# Designing an antibody Fv against a Tepidiforma biotin carboxyl carrier protein

The target is the 3-methylcrotonyl-CoA carboxylase alpha subunit/acetyl-CoA carboxylase biotin carboxyl carrier protein from Tepidiforma, possibly one domain of it: MPNELHSPMTGTIKEVLTRPGDHIEPGRELFVVESMKMELPIEAEVAGTVAEVLVSAGERVEQGQPLLRLA

The starting Fv, with its heavy chain (HC) and light chain (LC) each numbered sequentially, is: VH: QLQLQESGPGLVKPSETLTLTCTVSGGSIKERGYFWVWIRQPPGKGLEWIGHISSSEVTNYNPSLKSRVTVSVDTSKNQFSLKLNSVAATDTALYYCARARFIAGQILKLIWGQGTLVTVSS VL: QSALTQPASVSGSPGQSITISCTGTSSDVEGFKDVSWYQQHPGKAPELMIYKVSIRLSGVSDRFSGSKSGNTASLTISGLQAEDEADYYCSSTTSSYLTVFGGGTKLTVL

Computed backbone of the complex, before any changes:
């Protein structure tokens, strides 16, 4: 979907750092994913307003899985 | 301002162990989202990623070197190190330490040290 | 042996366009979806120019463009200039967080 941020990796969501209504800019950390014992940030790549967060902390995600949708 | 400086011997004998240390200033080696990297370049040849250690102290090594390589950190000194066992003439190279930033699933945007030439010779 | 294959050299005349290819193997499945390009002038450390196939870093001329088709990424340099003479490396990070470089391509401007 063109208005979605997708996970760049497979892993487990450790932190969700954004919520619906947030205004985000490129470089803003939005999630922390644990992959291969590393905690790695996932950053915004485009500016926008978060409409929906599609995952929760503790959830396993696959590479390419949508994590949030922009308004 | 982040700076990286390699230190170690310029000459190592065959079959011995090469140890290099990278001292980090202007930033913390424990900062999330970064990888601490060793890369080498033999004279006149291409770049070779040796290995790295994450801010969580997880290591990853080039499979061709994995049996001989150890990368470690000393957080009290804000340093990370390369140990390469059983060196041979083919290990002669310019060795760089670097900090890489994790971006979108890739290890990118290296800030490089000065590089140190290591020659393996009798 | 590199998992990313580049030609050893390419050449062109000032004002021409040239393309440097980078072909990955399918080991690690999809490990080459995102490709980066580095430029290295003699005596200097490599500098990142392009990441995520086609995104130029700030300050990189729009004469440099990246693209990818299937398992081959391409760096195209248009309006070739003498200062473009350098070594060029493609790179990618695998799903197991191993970063690899291609073997490098020497660009000569004739």
């Amino acid at each position: 979907m063109p208005n979605e941020l997708h996970s760049p990796m497979t892993g487990t969501i450790k932190e969700v750092l954004t919520r619906p209504g947030d205004h985000i800019e490129p470089g803003r950390e939005l999630f922390v994913v644990e992959s291969m014992k590393m905690e790695l940030p996932i950053e915004a790549e485009v500016a926008g307003t978060v409409a929906e967060v599609l995952v929760s902390a503790g959830e396993r995600v696959e590479q390419g899985q949508p994590l949030l949708r922009l308004a | 301002q982040l700076q990286l400086q390699e230190s170690g011997p310029g000459l190592v004998k065959p079959s011995e162990t090469l140890t290099l240390t990278c001292t980090v200033s202007g930033g913390s080696i424990k900062e999330r989202g970064y990888f601490w990297v060793w890369i080498r370049q033999p004279p006149g040849k291409g770049l070779e990623w040796i290995g790295h250690i994450s801010s969580s102290e997880v290591t990853n090594y080039n499979p061709s070197l994995k049996s001989r390589v150890t990368v470690s950190v000393d957080t009290s000194k804000n340093q990370f190190s390369l140990k390469l066992n059983s060196v041979a003439a083919t290990d002669t190279a310019l060795y760089y330490c670097a900090r890489a930033r994790f971006i979108a699933g890739q290890i990118l945007k290296l800030i490089w040290g000065q590089g140190t030439l290591v020659t393996v010779s009798s | 042996q590199s998992a990313l294959t580049q030609p050893a050299s390419v050449s062109g005349s000032p004002g021409q366009s040239i393309t440097i290819s980078c072909t990955g193997t399918s080991s690690d499945v999809e490990g080459f979806k995102d490709v980066s390009w580095y430029q290295q002038h003699p005596g200097k450390a490599p500098e990142l120019m392009i990441y995520k196939v086609s995104i130029r870093l700030s300050g990189v001329s729009d004469r440099f463009s990246g693209s990818k088709s299937g398992n081959t990424a391409s760096l195209t340099i248009s309006g070739l200039q003498a200062e473009d003479e350098a070594d060029y490396y493609c790179s990618s990070t695998t799903s197991s967080y191993l970063t690899v470089f291609g073997g490098g391509t020497k660009l000569t401007v004739l």

All structures and binding effects here are computed rather than measured, so they may be mistaken.

Design 1. With S to T at LC position 96 and Y to R at LC position 97, predicted binding weakens sharply. LC Y97 hydrogen-bonds to target S35 and lies against M36, M38 and L40, while LC S96 only grazes M36. The variant cannot be placed reliably. Arginine plausibly suits this hydrophobic patch poorly, though the two substitutions cannot be separated.

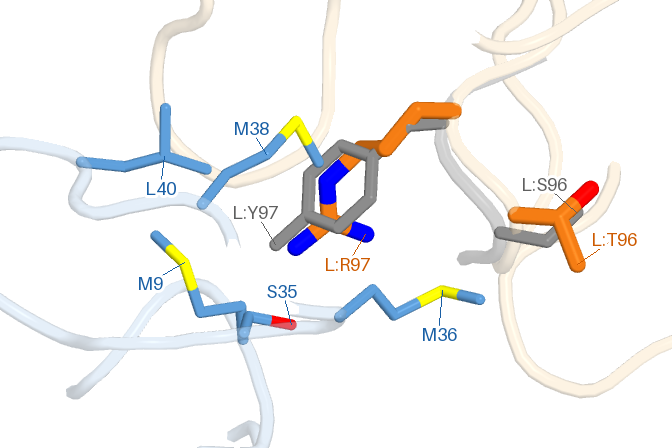
S to T at LC 96 and Y to R at LC 97, overlaid on the earlier pose near target S35, M36, M38 and L40, with old side chains gray, new ones orange and target residues blue. Throughout, dashed lines are the polar contacts of just the one model drawn; a bond that most other predictions lack is treated as absent in the text.

Design 2. With V to I at HC position 58 in place, the binder is predicted to fall far behind the starting design. Valine rests against target K37 and M38, whereas isoleucine yields no dependable complex. One extra carbon may crowd the site, but there are no contacts to confirm this.

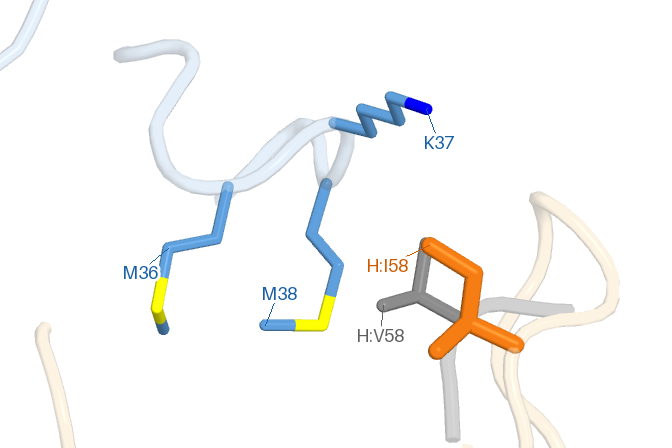
V to I at HC 58, beside target M36, K37 and M38.

Design 3. In the variant with G to F at HC position 33, modeled recognition of the target is far better. Glycine hardly reaches target P41, while phenylalanine spreads across E29, V32, E39, L40 and P41. The ring probably buries surface that glycine leaves open. This becomes the best design so far.

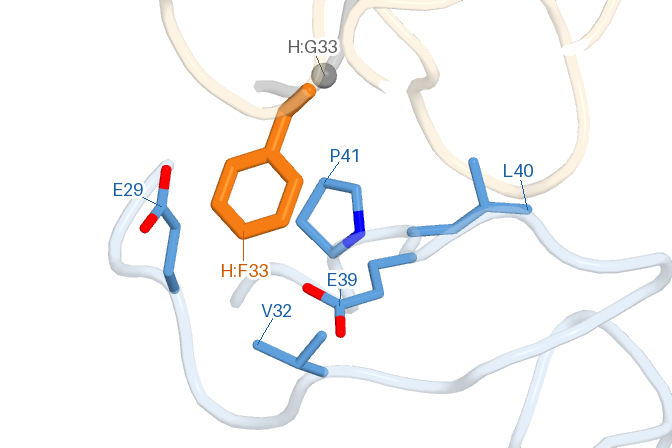
G to F at HC 33, with target E29, V32, E39, L40 and P41.

Design 4. Pairing F to L at HC position 33 with Y to T at LC position 97 is a large loss for predicted binding. Leucine retains only target V32 and E39, and threonine keeps M38 but gives up M36 and L40. Both smaller side chains cover less surface, so either could be responsible.

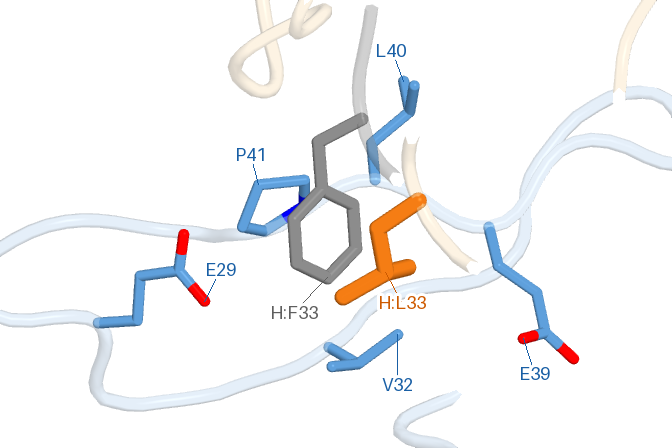
F to L at HC 33, with target E29, V32, E39, L40 and P41.

Design 5. When it comes to F to M at HC position 102 and A to K at HC position 104, computed binding gets much worse. Phenylalanine skims target L40 and P41, and methionine only L40. Lysine stays near P8, like alanine, and approaches E43 and E45 without forming a salt bridge. These faint contacts do not explain the drop.

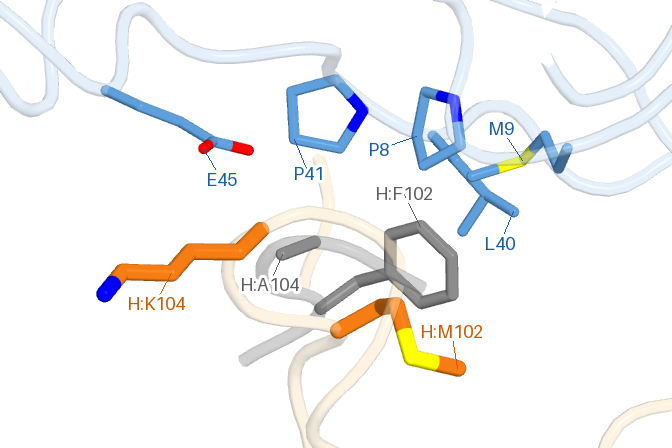
F to M at HC 102 and A to K at HC 104, near target P8, L40, P41 and E45.

Design 6. Modeling suggests that V to T at HC position 58 costs the binder affinity. Valine's packing against target K37 gives way to a hydrogen bond with that residue's backbone and contact with M38. The new bond may not repay the cost of stripping water from threonine's hydroxyl.

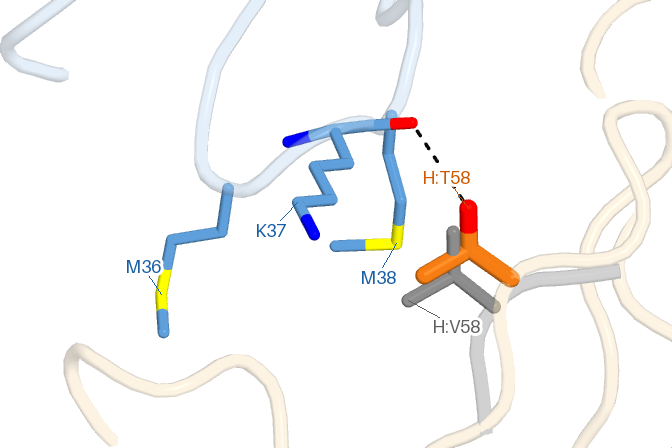
V to T at HC 58, beside target M36, K37 and M38.

Design 7. With V to E at HC position 58, predicted binding weakens greatly. Despite their opposite charges, glutamate merely brushes target K37, where valine packs. HC F33 also loses target L40, and LC Y97 loses M36. An unpaired charge here may unsettle the wider interface.

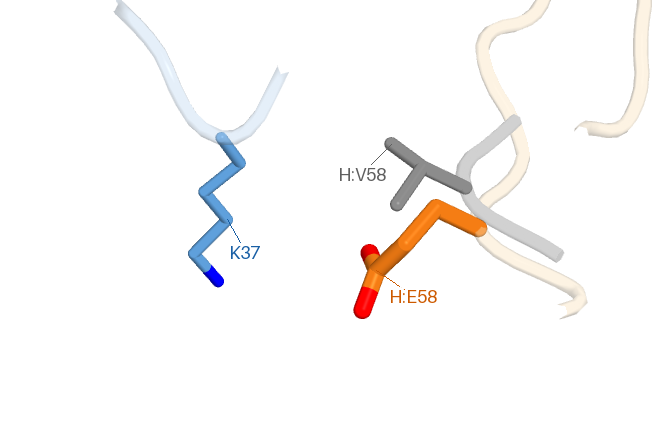
V to E at HC 58 near target K37, with the old binder overlaid on the new pose.

Design 8. With F to Y at HC position 33 and R to F at HC position 101 in place, the binder is expected to trail the best design so far by a wide margin. No trustworthy complex emerges. Phenylalanine cannot reproduce arginine's salt bridges to target E29 and E43, which is a plausible cause, although tyrosine could also disturb the packing around V32 and P41.

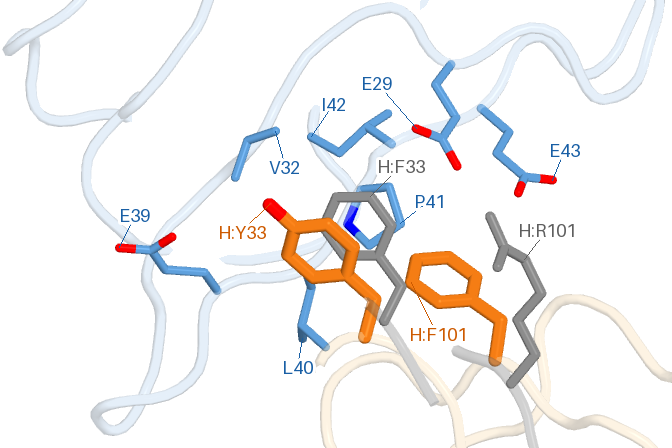
F to Y at HC 33 and R to F at HC 101, near target E29, V32, P41 and E43.

Design 9. In the variant with S to D at LC position 96 and Y to F at LC position 97, modeled recognition is poorer. Phenylalanine still covers target M36, M38 and L40, and aspartate grazes M36 as serine does. The contacts leave it unclear whether the added charge or the missing ring hydroxyl matters.

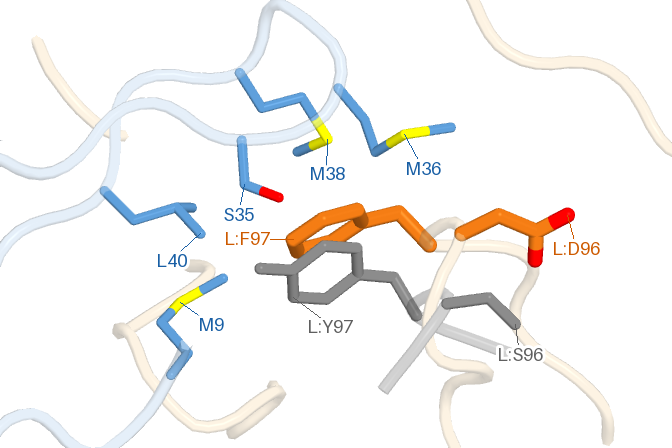
S to D at LC 96 and Y to F at LC 97, near target S35, M36, M38 and L40.

Design 10. Combining S to Y at HC position 54 with V to T at HC position 58 is a gain for predicted binding. Serine has no lasting contact, but tyrosine lies against target M38, E39 and L40 and hydrogen-bonds to the E39 backbone. HC 58 trades target K37 for M38, while HC F33 releases E39 and L40 and HC F35 releases M38. Only the tyrosine distinguishes this from design 6, so it appears to drive the gain. Both substitutions carry forward.

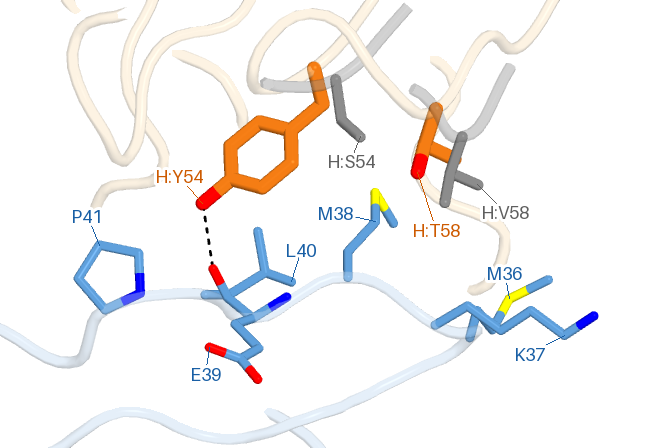
S to Y at HC 54 and V to T at HC 58, along target M36 through P41.

Design 11. As for F to R at HC position 35 and S to R at LC position 96, computed binding gets far worse. HC 35 exchanges packing against target L40 for a glancing touch on M38, and LC 96 loses its faint contact with M36. HC I103 and A104 gain contacts along target P41 to E43, but HC Y54 loses M38 and E39. Extra positive charge seems a poor replacement for aromatic packing.

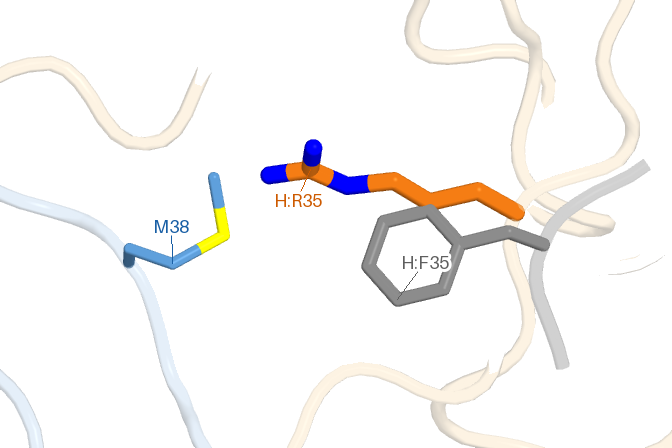
F to R at HC 35 near target M38, with the old binder overlaid on the new pose.

Design 12. Modeling suggests that, with Y to D at HC position 54 and K to D at LC position 52, the binder loses much of its affinity. Neither aspartate holds the target, so tyrosine's contacts and lysine's salt bridge to E45 disappear. The binder shifts, gaining contacts through HC I103 and A104 while shedding others. The acidic target surface may repel both new charges.

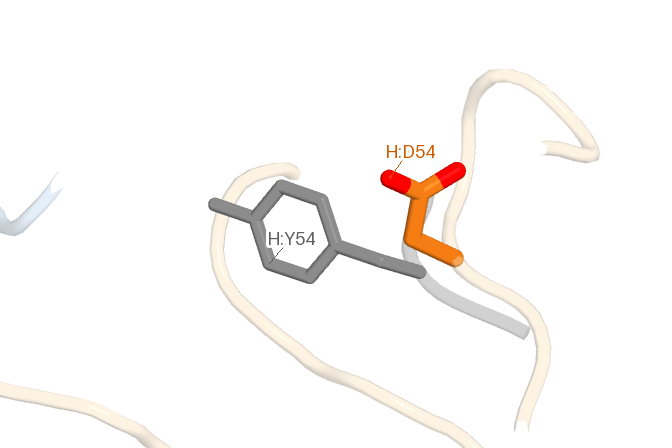
Y to D at HC 54, with the old binder overlaid on the new pose and no target residue close enough to draw.

Design 13. With A to S at HC position 104, predicted binding holds steady. Alanine lightly touches target P8 and E45, while serine hydrogen-bonds to E45. That bond may simply replace one with water. The substitution is not kept.

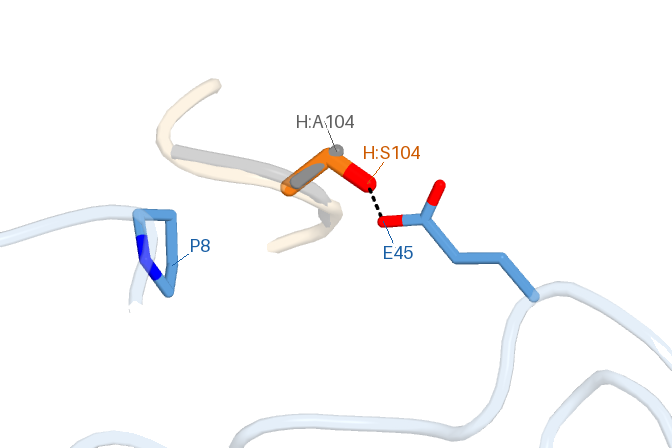
A to S at HC 104, beside target P8 and E45.

Design 14. With L to K at HC position 110 in place, the binder is predicted to outperform the best design so far. Neither side chain contacts the target consistently, yet HC F35 regains target M38 and HC F102 picks up P8. The effect may be indirect, through loop shape or long-range attraction to the acidic target. The lysine is kept.

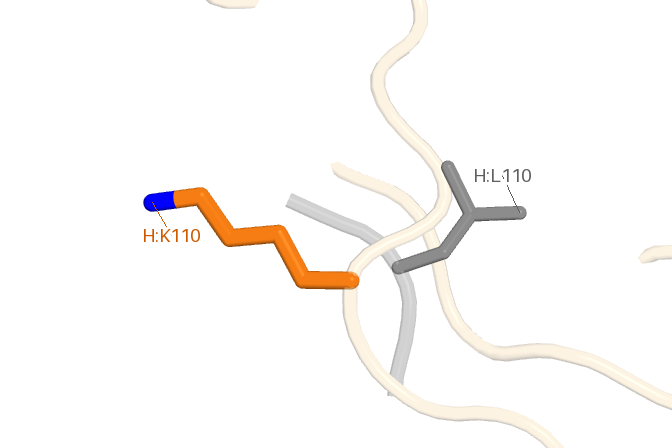
L to K at HC 110, with no target residue close enough to draw.

Design 15. In the variant with F to Y at HC position 33 and F to W at HC position 102, modeled recognition is poorer. Tryptophan adds target P41 to the existing contacts with P8, M9 and L40. Tyrosine loses V32 and hydrogen-bonds to E29, while the salt bridge from HC R101 to E29 disappears. The hydroxyl may compete with arginine, though tryptophan's bulk could also contribute.

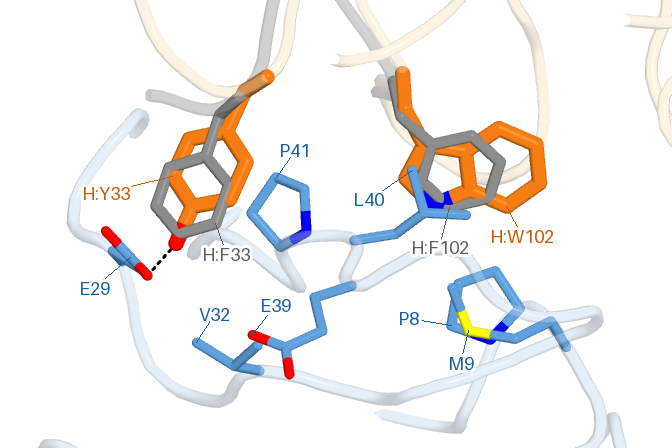
F to Y at HC 33 and F to W at HC 102, near target P8, M9, E29, V32 and P41.

Design 16. R to S at HC position 101 together with G to I at HC position 105 is a large loss for predicted binding. Serine forfeits the salt bridges to target E29 and E43, and isoleucine, like glycine, scarcely reaches P8. HC F35 loses target L40, and HC F102 swaps P8 and M9 for P41. The missing arginine is the likelier cause, although replacing glycine may also strain the loop.

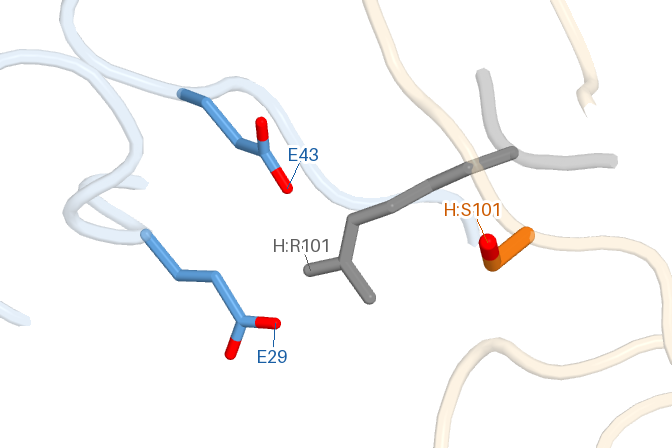
R to S at HC 101, with target E29 and E43.

The best overall is design 14, which is predicted to bind far better than the start, with a confidently modeled interface. It carries G to F at HC 33, S to Y at HC 54, V to T at HC 58 and L to K at HC 110.

Its sequence is: VH: QLQLQESGPGLVKPSETLTLTCTVSGGSIKERFYFWVWIRQPPGKGLEWIGHIYSSETTNYNPSLKSRVTVSVDTSKNQFSLKLNSVAATDTALYYCARARFIAGQILKKIWGQGTLVTVSS VL: QSALTQPASVSGSPGQSITISCTGTSSDVEGFKDVSWYQQHPGKAPELMIYKVSIRLSGVSDRFSGSKSGNTASLTISGLQAEDEADYYCSSTTSSYLTVFGGGTKLTVL

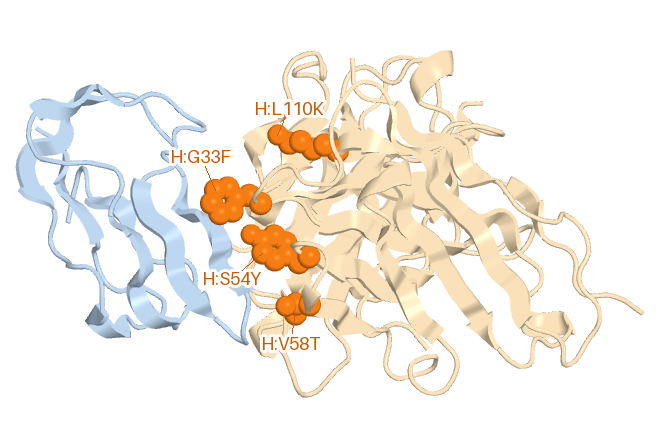
The final complex, with the target pale blue, the binder pale orange and side chains that differ from the start as orange spheres.

Against this target, the predictions favor aromatic rings over the exposed hydrophobic surface. HC F33 covers target V32 and P41, HC F102 covers P8, M9 and L40, and HC F35, HC Y54 and LC Y97 converge on M38 and L40. The two tyrosines also hydrogen-bond to the target's E39 backbone and S35, respectively. Around this core, the predictions favor positive side chains paired with target glutamates: HC R32 with E15 and E39, HC R101 with E29 and E43, and LC K52 with E45. Lysine at HC 110 helps without steady contact.

The predictions disfavor designs that swap these rings for smaller or charged residues, remove HC R101, or add acidic residues at the interface, although most of that evidence comes from paired substitutions. They also favor keeping HC 58 small and uncharged, as valine or as threonine alongside HC Y54. An extra hydrogen bond alone does not ensure better predicted binding.